Computed sequence changes in a nanobody against a DUF3263 domain-containing protein from Curtobacterium

The most distinctive feature of this binding site is a phenylalanine presented on a helix, a greasy aromatic patch among mostly polar neighbours. The target is a DUF3263 domain-containing protein from Curtobacterium, possibly one domain of a longer chain. The binder is a nanobody, a single antibody domain that reaches its target mainly through three loops, CDR1, CDR2 and CDR3.

Target sequence: MGTNFGTTQVPKLTSEARNLLEFESAQPRNDRRKEAAIRDTFGYSWVRYQQKLHALVTTQAAVAAYPMVCARVQRISGRNGLRQSVAS

Starting nanobody sequence: QVQLVETGGGLVQPGGSLKLSCAASGSTSSINRMGWYRQAPGKQRELVATMWDDGSITSEDSVKGRFTISRDNAKNTVYLQMNSLKPEDTAVYYCNALLRGGRFTNYWGQGTQVTVSS

Predicted complex (target, then binder):
Amino acid sequence: MGTNFGTTQVPKLTSEARNLLEFESAQPRNDRRKEAAIRDTFGYSWVRYQQKLHALVTTQAAVAAYPMVCARVQRISGRNGLRQSVAS
Amino acid sequence: QVQLVETGGGLVQPGGSLKLSCAASGSTSSINRMGWYRQAPGKQRELVATMWDDGSITSEDSVKGRFTISRDNAKNTVYLQMNSLKPEDTAVYYCNALLRGGRFTNYWGQGTQVTVSS
């Protein structure tokens, strides 16, 4: 059995992923000012930003490099908005 | 402390091509992403195509397959090759540089007009 799982090395994040996580860490409040800043900084709509962010925060690379913001985003999604934004 | 100099805008017919250039100078080692936004009259400025320092590209769906972003690292210059131009591509095109850091500082060029009209 290979060791393809469970590595503790910090995998490389893309530059986009690092910037998304740093932006979210610096601007945690979800308001219209943040929506405007997302468009100016990344060129994304609010919905696209949220989709990218929520897909990102569950990855091993993101959790290893940015554990605090990933935990916060996952906690909020699991508690308040999971049924509305990501249905299973 | 980044200065951006844009060239290459102009008037073209539908179906035509243009190549925009943007040269960066100053503290260029801190640049995390360079690329192009556009603003049509009465609309918000929107992303067209950007290239991150790791070479990955983000582009708007409406320009995919028609616009190609490229970079000459030795000259700190990004290019936007625009093919199959349409009247709806008419806008002021702005070069943009995003600096890495907690502030997410953006620098903008003065803009270059692209007009697609018969």

Residues are numbered sequentially along each chain as shown, not by an antibody scheme. Every structure and every binding effect described here is computed; none is measured.

The phenylalanine is target Phe23. Around it, the site includes target Ser15, Glu16, Asn19 and Glu22 on helices, and a second stretch running from Asp40 through Thr41 and Phe42 to the loop residues Gly43 and Tyr44. In the starting model, binder Phe104 in CDR3 covers target Phe23 and touches Asn19, Glu22 and Thr41. Binder Trp52 in CDR2 lies over target Ser15, Glu16, Asn19 and Phe42. Its neighbours Asp53 and Asp54 both hydrogen-bond to target Ser15, Asp54 through the target's backbone. In CDR1, binder Asn32 hydrogen-bonds to target Asn19, and Arg33 to the backbone of target Thr41. Binder Leu98 in CDR3 rests against target Thr41, and framework Leu47 against target Gly43.

Each variant below is built on the incumbent, the best-scoring design up to that point, and is compared with it.

Variant 1. The change is glycine 102 to serine, in CDR3 of the binder. It scores above the starting design and becomes the incumbent. Gly102 makes only a glancing contact with target Ala26, and Ser102 has no lasting contact with the target at all. The contacts therefore do not explain the gain. An effect on the CDR3 loop itself is possible, but the model does not show one directly.

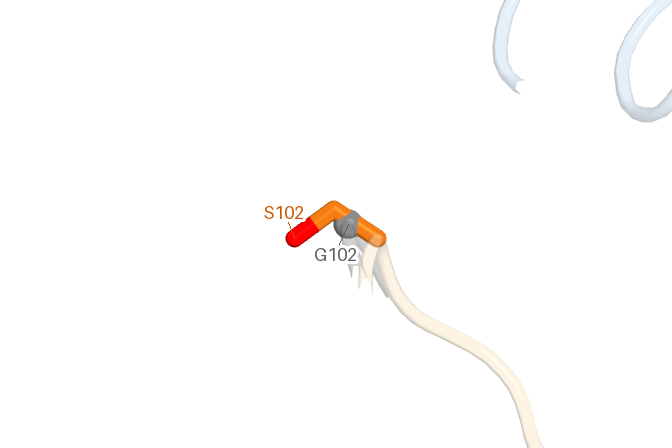
Close-up of glycine 102 to serine, with the old side chain in gray and the new one in orange; no target residue is close enough to be drawn. Only one of the repeated predictions is pictured each time, with dashes for its possible hydrogen bonds; the description keeps to bonds found in a majority of the models.

Variant 2. Here serine 56 of the binder, in CDR2, changes to isoleucine. Predicted binding is essentially unchanged, and the incumbent stays in place. Neither the small polar serine nor the larger greasy isoleucine holds a steady contact with the target in this model. That fits the flat result: a side chain that meets nothing has little to gain or lose.

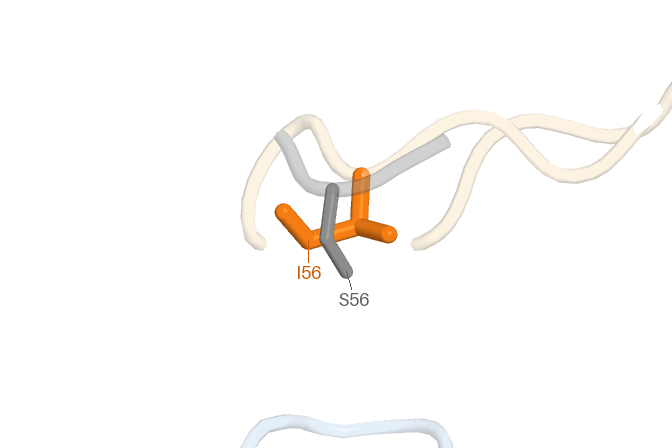
Close-up of serine 56 to isoleucine; no target residue is close enough to be drawn.

Variant 3. Two changes come together: aspartate 54 to phenylalanine in CDR2, and leucine 98 to phenylalanine in CDR3. The variant comes out behind in the prediction, and the incumbent is kept. Asp54 gives up its hydrogen bond to the backbone of target Ser15, and Phe54 instead lies against target Phe23, Ala26 and Gln27. Phe98 touches target Asn19, Thr41 and Phe42, where Leu98 meets Thr41. The nanobody also sits differently on the target, so more greasy contact does not amount to a better modelled interface. The pair does not show which change costs more.

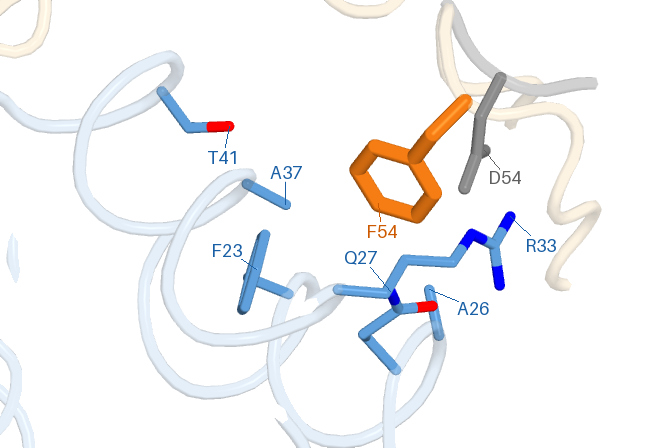
Close-up of aspartate 54 to phenylalanine, with the old binder laid onto the new pose and target residues including Phe23, Ala26 and Gln27 drawn.

Variant 4. Aspartate 53 to serine and aspartate 54 to tyrosine are made together in CDR2. The predicted effect is strongly negative, and the incumbent remains. Both hydrogen bonds to target Ser15 disappear: Ser53 finds no steady partner, while Tyr54 turns up against target Phe23, Gln27 and Ala37 in a different pose. A likely reading is that the two acidic side chains help hold CDR2 at Ser15, though this variant cannot divide the loss between them.

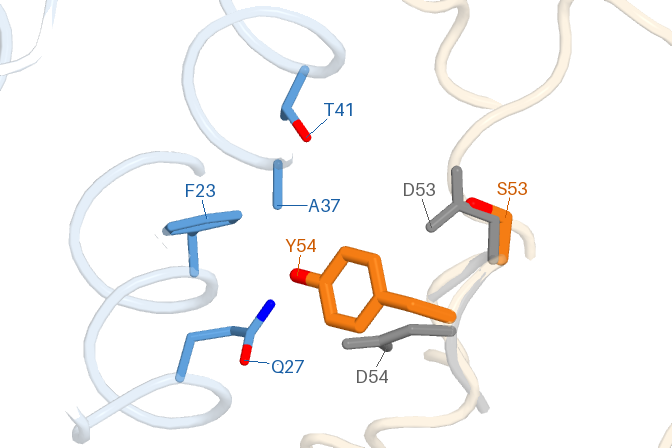
Close-up of aspartate 54 to tyrosine and aspartate 53 to serine, with the old binder laid onto the new pose and target Phe23, Gln27, Ala37 and Thr41 drawn.

Variant 5. This variant combines arginine 33 to asparagine in CDR1 with aspartate 54 to alanine in CDR2. It scores far below the incumbent, which is retained. In the incumbent, Arg33 hydrogen-bonds to the backbone of target Thr41, and Asp54 to the backbone of target Ser15. The model of the variant is too uncertain to say what replaces these contacts. Asparagine is shorter than arginine and uncharged, and alanine cannot hydrogen-bond through its side chain, so losing both bonds is a plausible cause. The separate contributions stay unknown here.

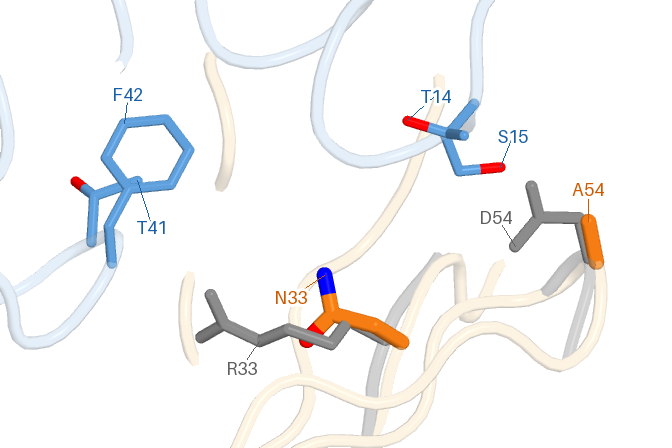
Close-up of aspartate 54 to alanine and arginine 33 to asparagine, with the variant laid onto the earlier design's pose and target Thr14, Ser15, Thr41 and Phe42 drawn.

Variant 6. Phenylalanine 104, in CDR3, becomes glutamine. The modelled interface deteriorates, and the incumbent stands. Phe104 spreads over target Asn19, Glu22, Phe23 and Thr41. Gln104 trades that for hydrogen bonds to the side chain and backbone of Asn19, while binder Tyr37 gains one to the backbone of target Phe42. Even with these new bonds the prediction falls, which suggests that a polar side chain does not make up for the lost aromatic cover over Phe23.

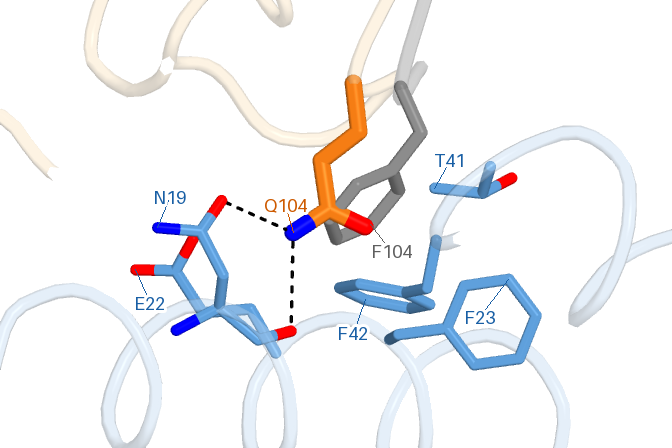
Close-up of phenylalanine 104 to glutamine, with target Asn19, Glu22, Phe23, Thr41 and Phe42 drawn.

Variant 7. Serine 56 to isoleucine returns, now paired with asparagine 106 to lysine in CDR3. Predicted binding is improved, and this variant becomes the incumbent. Asn106 only grazes target Asp40 and Thr41; Lys106 settles against both and forms a salt bridge with Asp40, a natural match of opposite charges. Ile56 now reaches target Thr14, and Tyr37 gains a hydrogen bond to the backbone of target Phe42, while Leu98 loosens its hold on Thr41. Because the isoleucine alone leaves the prediction flat, the gain probably depends on the lysine, acting either alone or with the isoleucine.

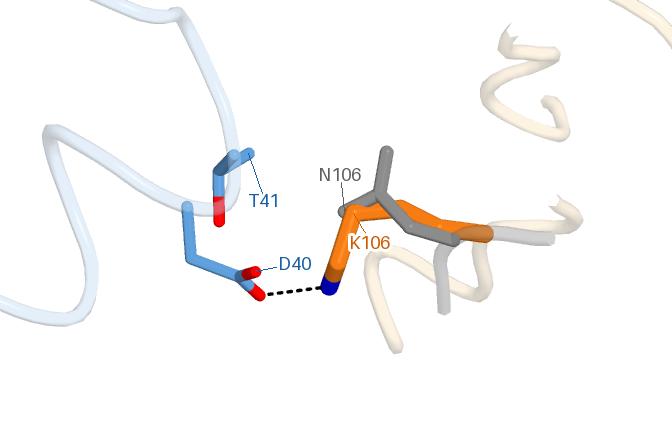
Close-up of asparagine 106 to lysine, with target Asp40 and Thr41 drawn.

Variant 8. Arginine 33 in CDR1 changes to lysine. The variant scores level with the incumbent, which is kept. Lys33 preserves the hydrogen bond to the backbone of target Thr41, and both residues are long and positively charged, so the near-equal result makes sense. Small gains nearby, from Tyr37 to the backbone of target Gly43 and from Leu98 to Thr41, do not raise the prediction noticeably.

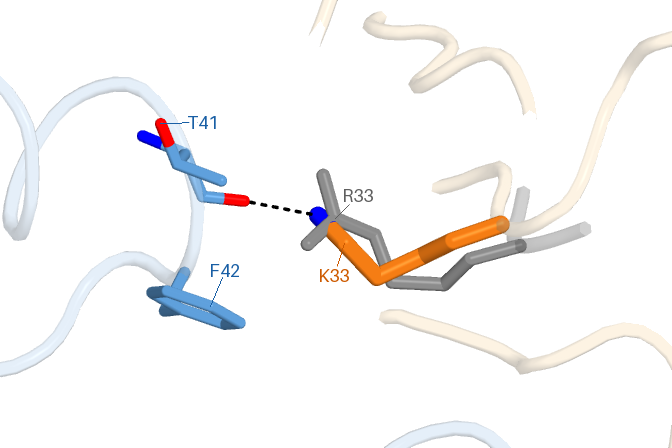
Close-up of arginine 33 to lysine, with target Thr41 and Phe42 drawn.

Variant 9. Leucine 98 to isoleucine is a change of shape rather than size or polarity. Even so, the variant falls far behind in the prediction, and the incumbent holds. Ile98 touches target Thr41 more firmly than Leu98 does, but Tyr37 loses its hydrogen bond to the backbone of target Phe42 and its contact with Gly43, and binder Thr58 leaves Tyr44. The cost seems to arise around position 98 rather than at it, perhaps because the branched side chain fits its surroundings less well.

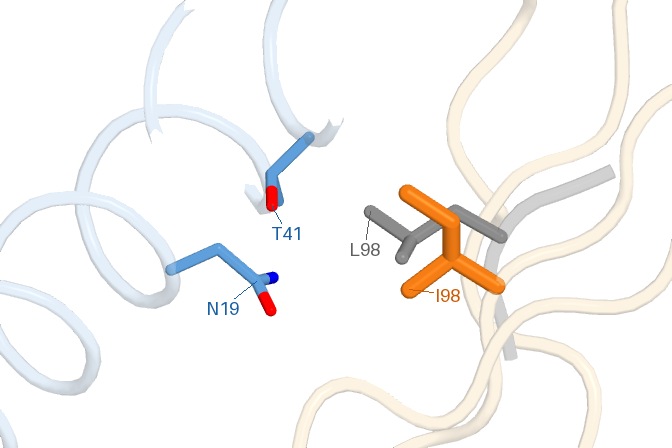
Close-up of leucine 98 to isoleucine, with target Asn19 and Thr41 drawn.

Variant 10. Arginine 33 to tyrosine in CDR1 is combined with phenylalanine 104 to glycine in CDR3. Predicted binding is greatly reduced, and the incumbent stays. Glycine has no side chain to cover target Phe23, and tyrosine lacks the positive charge of arginine. No reliable placement emerges for the variant, so its new contacts cannot be read, and the two changes cannot be judged apart.

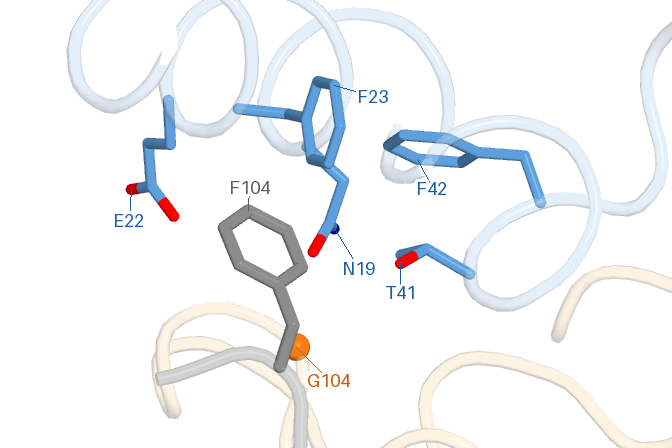
Close-up of phenylalanine 104 to glycine, with target Asn19, Glu22, Phe23, Thr41 and Phe42 drawn.

Variant 11. Tryptophan 52, in CDR2, becomes phenylalanine. The variant scores far below the incumbent, which is not replaced. Trp52 spans target Ser15, Glu16, Asn19 and Phe42; Phe52 keeps Ser15 and Glu16 but no longer reaches the other two. Both residues are aromatic, so the likely reason is size: the smaller ring cannot cover the same ground.

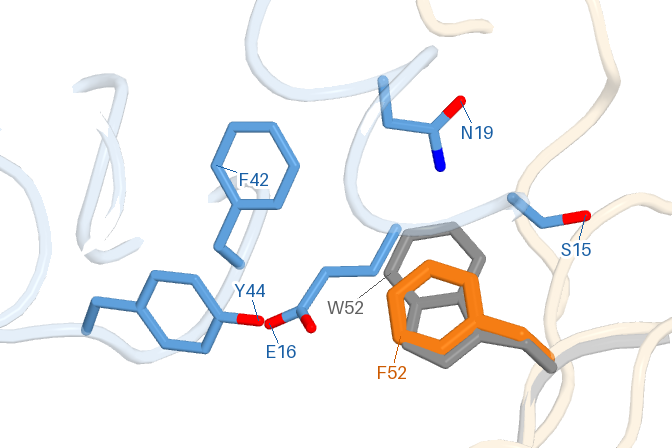
Close-up of tryptophan 52 to phenylalanine, with target Ser15, Glu16, Asn19, Phe42 and Tyr44 drawn.

Variant 12. Phenylalanine 104 changes to leucine. The predicted effect is strongly negative, and the incumbent remains. Leu104 still meets target Asn19 and Phe23 but loses Glu22 and Thr41. Lys106 gains a hydrogen bond to Thr41, yet Tyr37 lets go of Phe42 and Gly43, and Ile56 of Thr14. Leucine is greasy but smaller and not aromatic, which suggests that greasiness alone is not enough here.

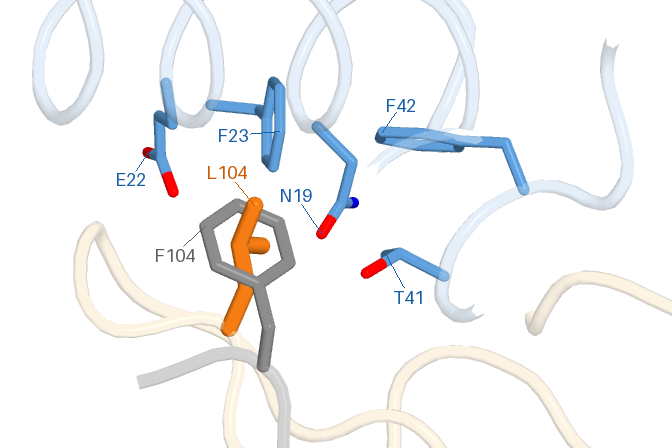
Close-up of phenylalanine 104 to leucine, with target Asn19, Glu22, Phe23, Thr41 and Phe42 drawn.

Variant 13. Leucine 98 becomes tyrosine. The modelled interface deteriorates sharply, and the incumbent is retained. Tyr98 rests against target Thr41, but the pose shifts, Tyr37 loses both its contacts with Phe42 and Gly43, and Lys106 leaves Thr41. The larger, more polar side chain probably does not fit where leucine sits.

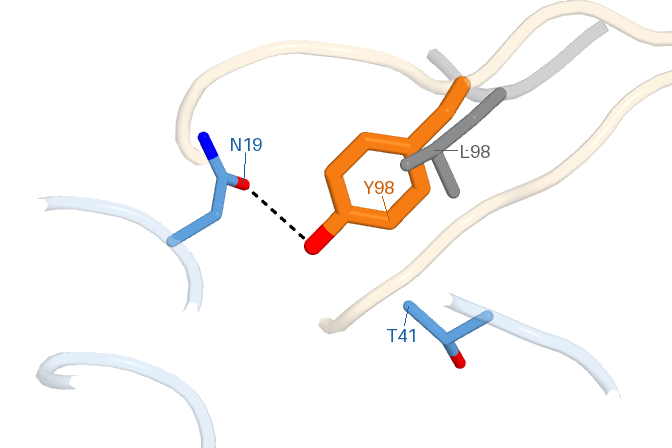
Close-up of leucine 98 to tyrosine, with target Asn19 and Thr41 drawn.

Variant 14. Aspartate 54 to serine is the only change. The variant comes out far behind in the prediction, and the incumbent stands. Asp54 hydrogen-bonds to the backbone of target Ser15; the placement of Ser54 is too uncertain to interpret. Serine is polar but shorter and uncharged, so it may be unable to replace that bond. With nothing else altered, the loss belongs to position 54.

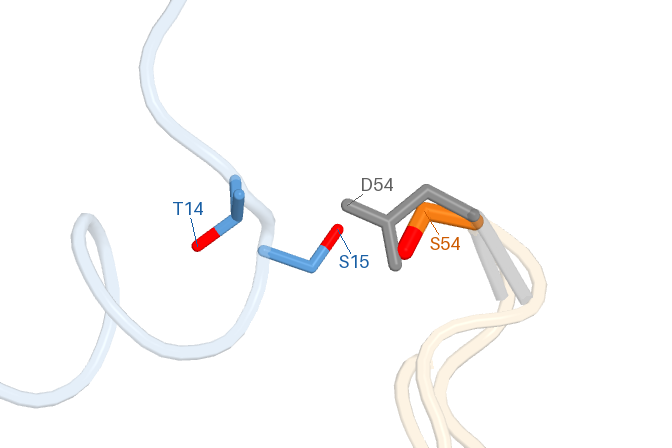
Close-up of aspartate 54 to serine, with the variant laid onto the earlier design's pose and target Thr14 and Ser15 drawn.

Variant 15. Aspartate 53 lengthens to glutamate. Predicted binding is reduced, and the incumbent is kept. The hydrogen bond from Asp53 to target Ser15 is lost, and Glu53 merely brushes that residue. Since the charge is the same, the extra length is the probable culprit.

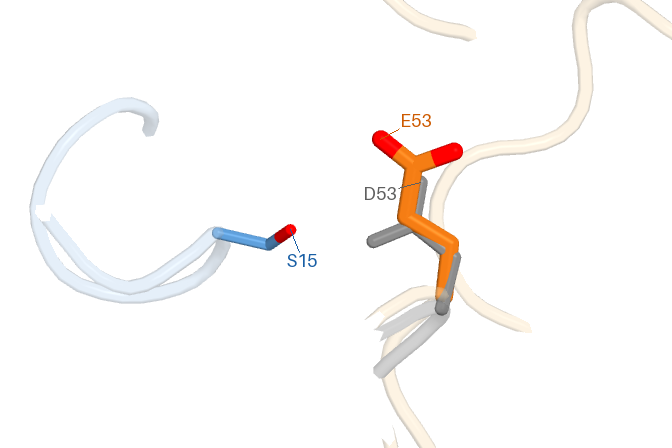
Close-up of aspartate 53 to glutamate, with target Ser15 drawn.

Variant 16. Asparagine 32, in CDR1, changes to glycine. The variant scores above the incumbent and takes its place. The hydrogen bond from Asn32 to target Asn19 disappears, and Gly32 touches nothing steadily. Nearby, Arg33 moves its hydrogen bond from the backbone of Thr41 to that of Phe42 and rests against Phe42, which Leu98 now also meets; Thr58 loses Tyr44. The improvement may come from this regrouping around Phe42, with the smaller glycine giving its neighbours more freedom.

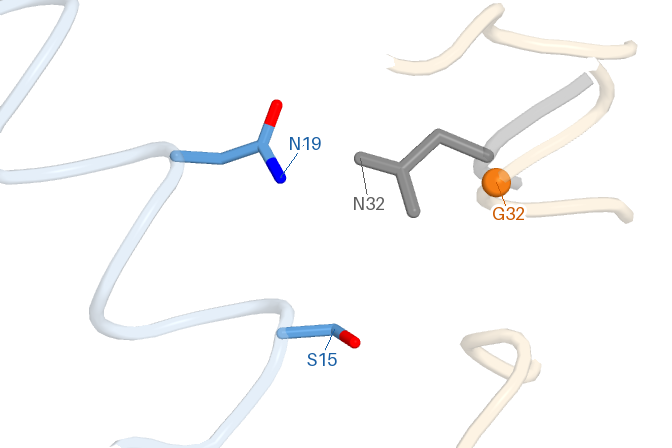
Close-up of asparagine 32 to glycine, with target Ser15 and Asn19 drawn.

The best design overall is variant 16, which carries glycine 32, isoleucine 56, serine 102 and lysine 106. It is predicted to bind far better than the starting design, and its modelled interface is a confident one.

Final nanobody sequence: QVQLVETGGGLVQPGGSLKLSCAASGSTSSIGRMGWYRQAPGKQRELVATMWDDGIITSEDSVKGRFTISRDNAKNTVYLQMNSLKPEDTAVYYCNALLRGSRFTKYWGQGTQVTVSS

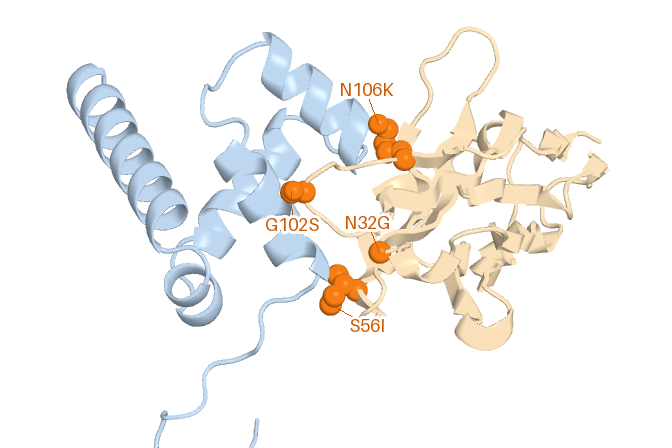
The whole final complex, with the target in pale blue, the binder in pale orange and the side chains that differ from the start as orange spheres.

What this target wants from a binder, as far as the predictions show, is first a large aromatic side chain at each of two positions. Phenylalanine at 104 covers target Phe23 and its neighbours; glutamine and leucine both score worse there, and glycine fails in a paired change. Tryptophan at 52 bridges Ser15, Glu16, Asn19 and Phe42, and phenylalanine is too small to do the same.

The predictions also favor aspartate at both 53 and 54, facing target Ser15. Serine at 54 is costly by itself, and glutamate at 53 is worse despite its matching charge. Larger aromatic residues at 54 appear only in paired changes that score worse, so their own share is uncertain.

Leucine suits position 98, where isoleucine and tyrosine both score far lower and phenylalanine does poorly alongside another change. Position 33 favors a long, positively charged side chain that reaches the target's backbone, with arginine and lysine about equal; the doubts about asparagine and tyrosine rest on paired changes. Lysine at 106 suits the acidic Asp40, though it is tested only together with isoleucine 56. Glycine at 32 and serine at 102 are favored without direct contacts to explain them.

The things to avoid are shrinking the aromatic residues, disturbing the two aspartates, and counting a new contact as a gain without checking what its neighbours lose. One untested weak point remains: binder Lys64 lies close to target Arg48, and like charges repel.